# Side-chain replacements in a nanobody against a toxin-antitoxin translational repressor

The target was the cytotoxic translational repressor of a toxin-antitoxin stability system from the Terrabacteria group.

Target sequence: MPTFETHPRFERDVAKLTQEQYTQWKRALKVFIEAVNTRQFPPHLRVKRVRSVQGVWEMSWAEDGRATFEYGDERRQGETHVYWRRVGTHDIFRNP

Starting nanobody sequence: QVQLQESGGGLVQPGGSLRLSCAASGFTFEKYFMSWVRQAPEKGLEWVSTIGVIEGQSYYKDSVKGRFTVSRDNAKNTLYLQMNSLKPEDAAQYYCARTFRKTGNPSSITIDLRGQGTQVTVSS

All structures and binding effects described here were predicted by computation, and none was measured at the bench.

## Histidine in place of Phe33

In the mutant with histidine in place of the binder's Phe33, predicted binding was weaker than in the starting design, which remained the template. This CDR1 phenylalanine had rested against the target's Thr6 and Glu11. Histidine hydrogen-bonded to Glu11 but gave up Thr6, and binder Glu30 lost its hydrogen bond to target Gln19. The new polar contact apparently did not repay those losses.

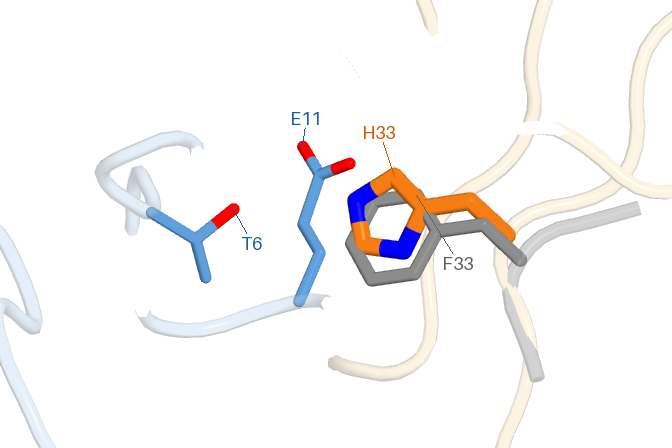
Histidine (orange) in place of binder Phe33 (gray), with target Thr6 and Glu11 in blue. Throughout, dashed lines are the polar contacts of just the one model drawn; the description keeps to bonds found in a majority of the models.

## Leucine in place of Ile54

When leucine was put in place of Ile54 in CDR2, modelled binding was better. Isoleucine had lain against Phe4 and Trp84 on the target's strands. Leucine kept both and also reached target Thr6 and Trp25. Branching farther from the backbone probably let it fit this largely aromatic patch more closely. This mutant became the template.

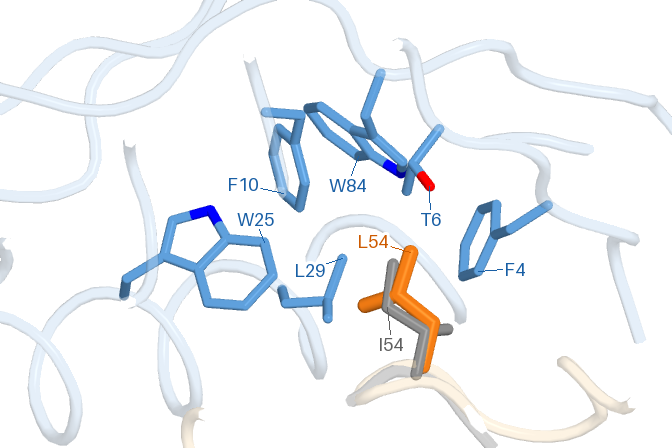
Leucine in place of binder Ile54, with target Phe4, Thr6, Phe10, Trp25, Leu29 and Trp84.

## Tryptophan in place of Phe33

With tryptophan in place of the binder's Phe33, affinity was expected to fall sharply, and the template was kept. Like phenylalanine in this template, tryptophan leaned on target Glu11, but binder Tyr59 lost its hydrogen bond and packing with target Glu5. The larger ring gained nothing and may have crowded its neighbours.

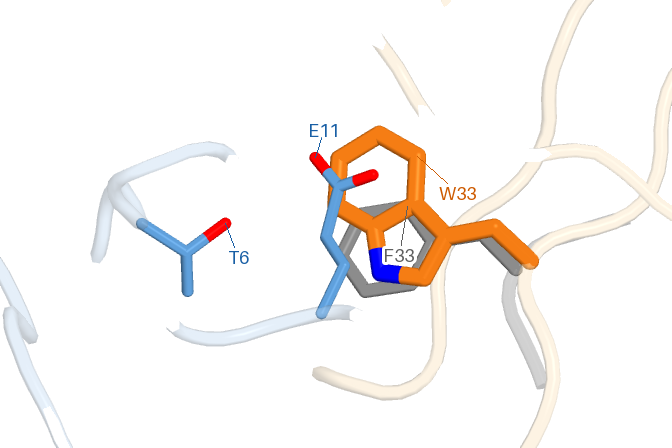
Tryptophan in place of binder Phe33, with target Thr6 and Glu11.

## Leucine in place of Tyr32

Leucine in place of Tyr32 in CDR1 greatly reduced predicted binding and was not retained. Tyrosine had covered Ala15 on a target helix. The mutant could not be placed reliably on the target, so its contacts offered no explanation.

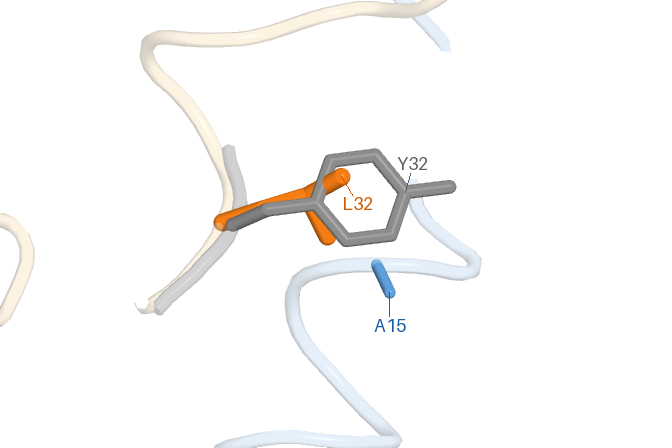
Leucine in place of binder Tyr32, overlaid on the template's pose, with target Ala15.

## Tryptophan in place of Lys31

The computed effect of tryptophan in place of Lys31 in CDR1 was a large drop in target engagement, so the template stood. Lysine had lain along the target's Val14 and Tyr22 while hydrogen-bonding to the backbone of Ala15 and Leu17. No dependable arrangement emerged for the mutant. A rigid indole presumably could not imitate a flexible chain whose amino group reaches backbone carbonyls.

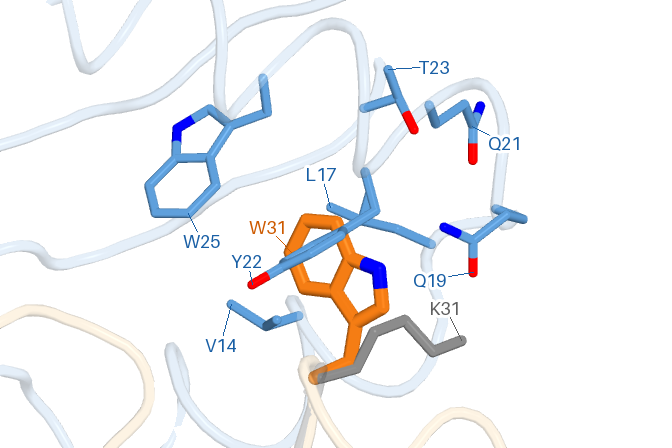
Tryptophan in place of binder Lys31, overlaid on the template's pose, with target residues including Val14, Leu17 and Tyr22.

## Glutamine in place of Tyr32

For glutamine in place of the binder's Tyr32, the prediction was that binding worsened, and the template was unchanged. Glutamine only grazed target Ala15, where the ring had made solid contact. Binder Arg101 gained a salt bridge to target Glu5, which seemingly did not make up for the lost packing.

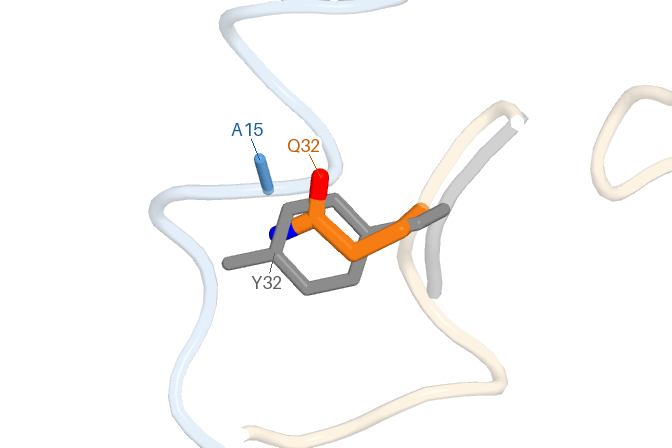
Glutamine in place of binder Tyr32, with target Ala15.

## Tyrosine in place of Arg101

In the mutant with tyrosine in place of Arg101 in CDR3, modelled binding was far weaker than in the template. Arginine had hydrogen-bonded to the target's Thr6, rested on Pro8, and held Glu11 through a salt bridge and a backbone hydrogen bond. The mutant had no trustworthy bound structure and was dropped. A broad, stiff ring may not have fitted this spot.

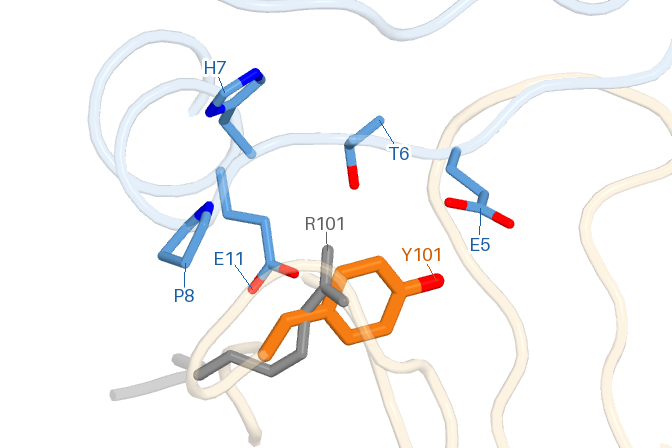
Tyrosine in place of binder Arg101, with target Glu5, Thr6, His7, Pro8 and Glu11.

## Serine in place of Gln57

When serine was put in place of Gln57 in CDR2, predicted binding was poorer, so glutamine stayed. Its amide had hydrogen-bonded to target Thr6, whereas serine, probably too short, found no lasting partner. Binder Tyr59 also lost its hold on target Glu5.

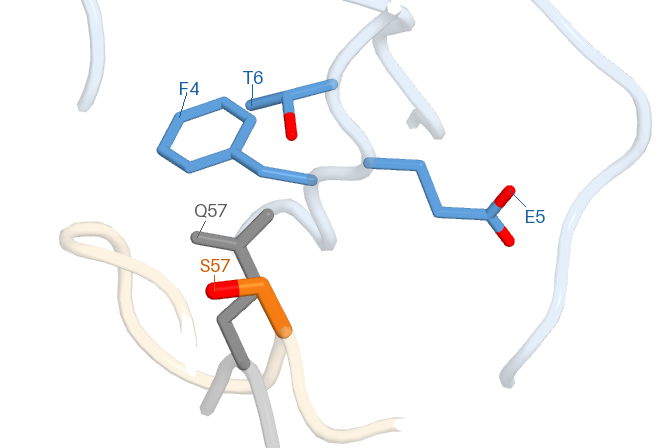
Serine in place of binder Gln57, with target Phe4, Glu5 and Thr6.

## Glutamate in place of Phe33

With glutamate in place of the binder's Phe33, affinity was expected to decrease steeply. The replacement set a negative charge beside target Glu11, where the neutral ring had packed, and repulsion was a likely cause. Binder Val53 picked up contact with Glu11, but binder Phe100 lost it, and binder Tyr59 let go of target Glu5. The template kept its phenylalanine.

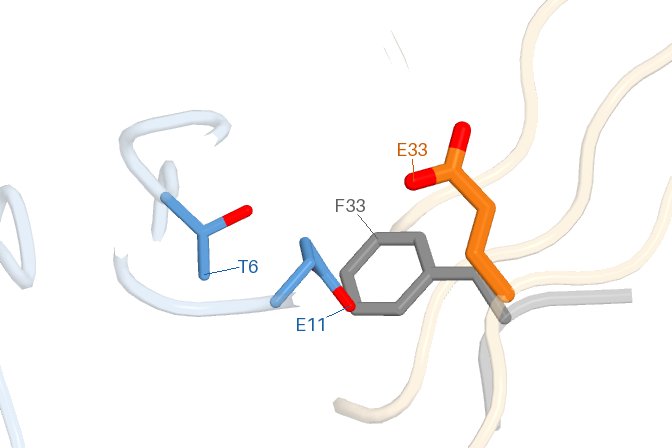
Glutamate in place of binder Phe33, with target Thr6 and Glu11.

## Valine in place of Tyr32

Valine in place of the binder's Tyr32 strongly reduced modelled binding and was discarded. Like glutamine, it scarcely reached target Ala15, and the salt bridge between binder Arg101 and target Glu5 appeared again. Together with the leucine result, this suggested that the position needed the ring's reach and shape more than hydrophobicity alone.

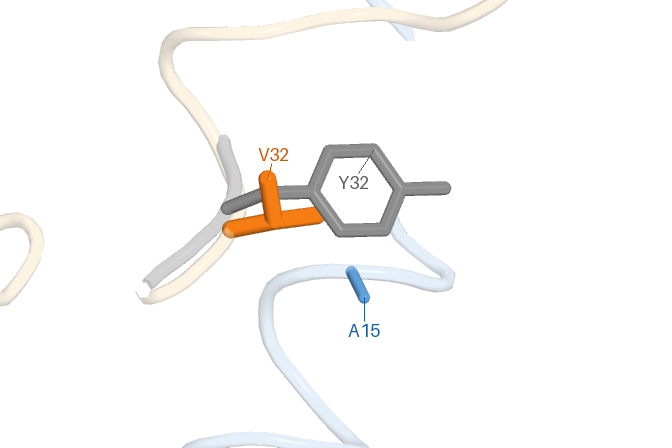
Valine in place of binder Tyr32, with target Ala15.

## Tryptophan in place of Thr103

The computed effect of tryptophan in place of Thr103 in CDR3 was much poorer engagement than in the template, which was retained. Both side chains merely brushed target Pro8. With tryptophan, however, the nanobody shifted and its Tyr59 parted from target Glu5. The extra bulk appeared to disturb the fit without adding useful contact.

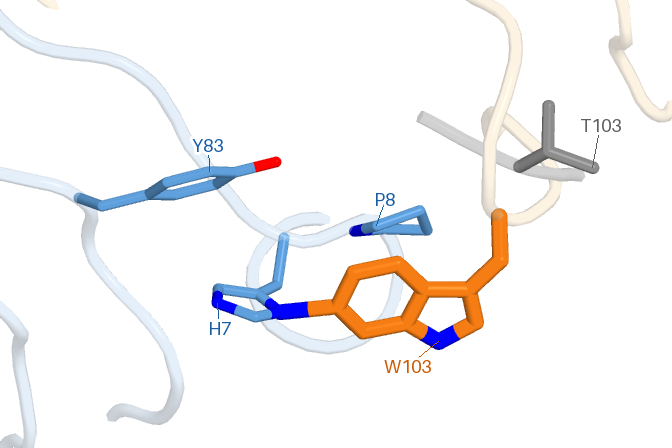
Tryptophan in place of binder Thr103, with target His7, Pro8 and Tyr83.

## Methionine in place of Gly104

For methionine in place of Gly104 in CDR3, the prediction was that binding improved. Glycine had hardly met target Pro8, while methionine spread across the target's Glu5, His7, Pro8 and Tyr83. Binder Arg101 also gained a salt bridge to Glu5. The flexible, nonpolar chain probably covered surface that glycine had left bare. This mutant, which also carried Leu54, became the template.

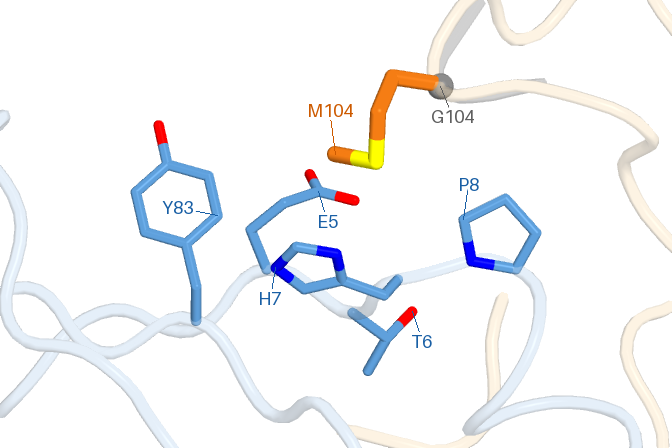
Methionine in place of binder Gly104, with target Glu5, Thr6, His7, Pro8 and Tyr83.

## Leucine in place of Lys102

In the mutant with leucine in place of Lys102 in CDR3, predicted binding was far weaker, and the template stood. No convincing placement on the target was found. Lysine had made only glancing contact with target Pro8, so the contacts did not explain so large a loss.

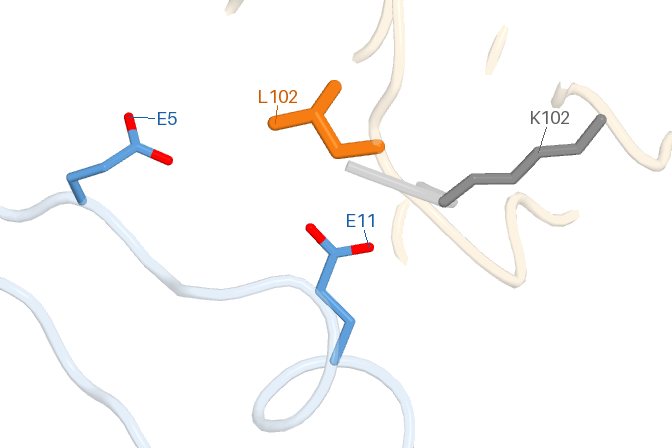
Leucine in place of binder Lys102, overlaid on the template's pose, with target Glu5 and Glu11.

## Serine in place of Arg101

When serine was put in place of the binder's Arg101, modelled binding was better, and the mutant became the template. Serine gave up arginine's salt bridges to the target's Glu5 and Glu11 and its hydrogen bonds to Thr6. It kept the Pro8 contact and the backbone hydrogen bond to Glu11, and its hydroxyl also bonded to Glu11.

Binder Met104 traded target Glu5 for Thr6, binder Leu54 lost contact with Thr6, and binder Tyr59 lost its hydrogen bond to Glu5. With so much given up, the contacts did not fully explain the gain. A small hydrogen-bond donor may have sat more easily against the target helix, which would also fit the poor result with tyrosine.

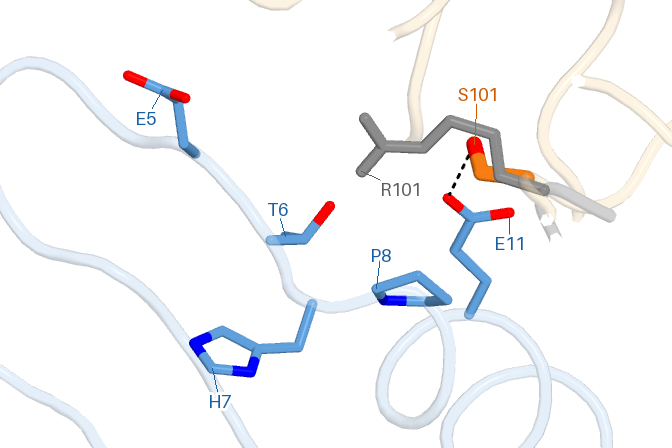
Serine in place of binder Arg101, with target Glu5, Thr6, His7, Pro8 and Glu11.

## Phenylalanine in place of Tyr59

With phenylalanine in place of Tyr59 in CDR2, affinity was expected to decrease, so tyrosine was kept. In this template it only skimmed the target's Phe4 and Glu5, and phenylalanine made no persistent contact. The hydroxyl may still have offered a weak polar interaction near Glu5.

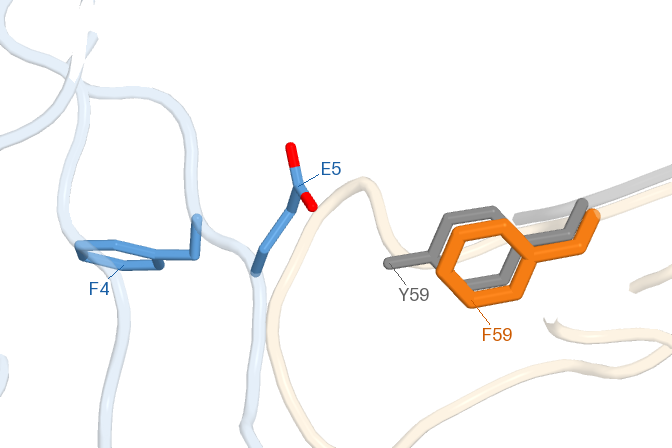
Phenylalanine in place of binder Tyr59, with target Phe4 and Glu5.

## Phenylalanine in place of Lys102

Phenylalanine in place of the binder's Lys102 greatly reduced predicted binding and was not carried forward. The nanobody moved, leaving the ring in faint contact with the target's Phe4, Glu5 and His81 instead of Pro8. Binder Leu54 gained target Leu29 and Ile33, and binder Lys31 switched a hydrogen bond from the backbone of target Ala15 to that of Val14. Meanwhile the binder's Tyr32 and Phe33 came away from target Ala15 and Glu11. As both hydrophobic replacements fared badly, lysine's charge may have helped position the loop near the target's glutamates.

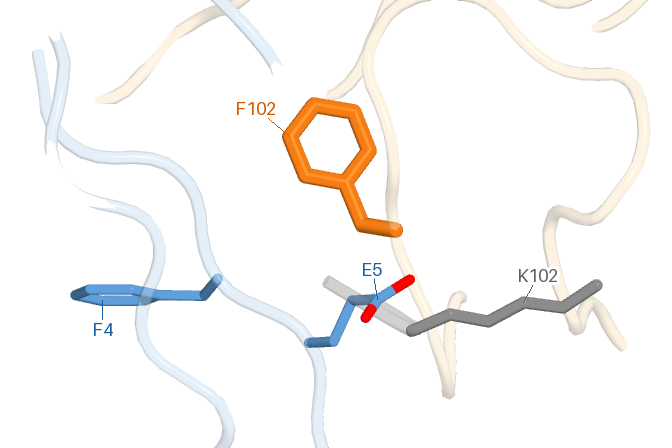
Phenylalanine in place of binder Lys102, with the template overlaid on the mutant's pose beside target Phe4 and Glu5.

## The final design

The best design carried leucine in place of Ile54, serine in place of Arg101 and methionine in place of Gly104. It was predicted to bind far better than the starting nanobody, and its interface was modelled with confidence.

Final sequence: QVQLQESGGGLVQPGGSLRLSCAASGFTFEKYFMSWVRQAPEKGLEWVSTIGVLEGQSYYKDSVKGRFTVSRDNAKNTLYLQMNSLKPEDAAQYYCARTFSKTMNPSSITIDLRGQGTQVTVSS

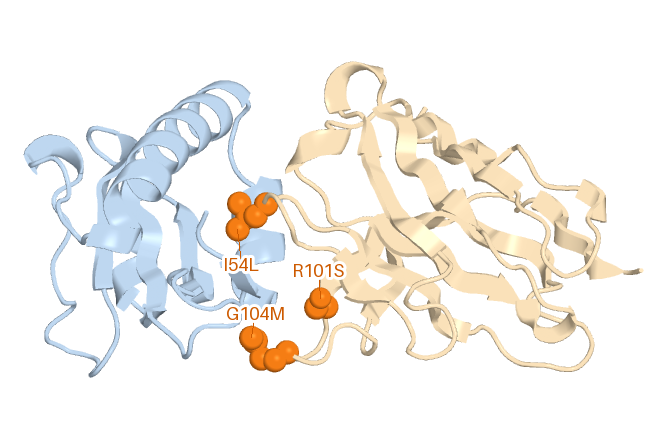
The whole final complex, with the target pale blue, the binder pale orange, and the side chains of binder Leu54, Ser101 and Met104 as orange spheres.

## What this target wants from a binder

Along the target's helices, the predictions favored keeping the original CDR1. Binder Glu30 hydrogen-bonded to target Gln19 and Tyr22, a long, flexible donor at 31 reached the target backbone, and tyrosine at 32 and phenylalanine at 33 covered target Ala15 and Glu11. In CDR3, Phe100 lay across the target's Glu11, Arg12 and Ala15, though like Glu30 it was never varied. A small polar residue at binder position 101 suited target Glu11, at least with Met104 present.

On the target's strands, the predictions favored well-fitted nonpolar chains: leucine at 54 against target Phe4 and Trp84, and methionine at 104 against target Thr6, Tyr83 and the adjoining loop residue His7. They also favored keeping binder Gln57, long enough to reach Thr6, and the hydroxyl of binder Tyr59.

They disfavored a negative charge at binder position 33 beside target Glu11, as well as histidine there, tryptophan at 31, 33 or 103, tyrosine at 101, and loss of the ring at 32. Hydrophobic replacements of binder Lys102 were also strongly disfavored, so light contact with the target did not make a position safe to change.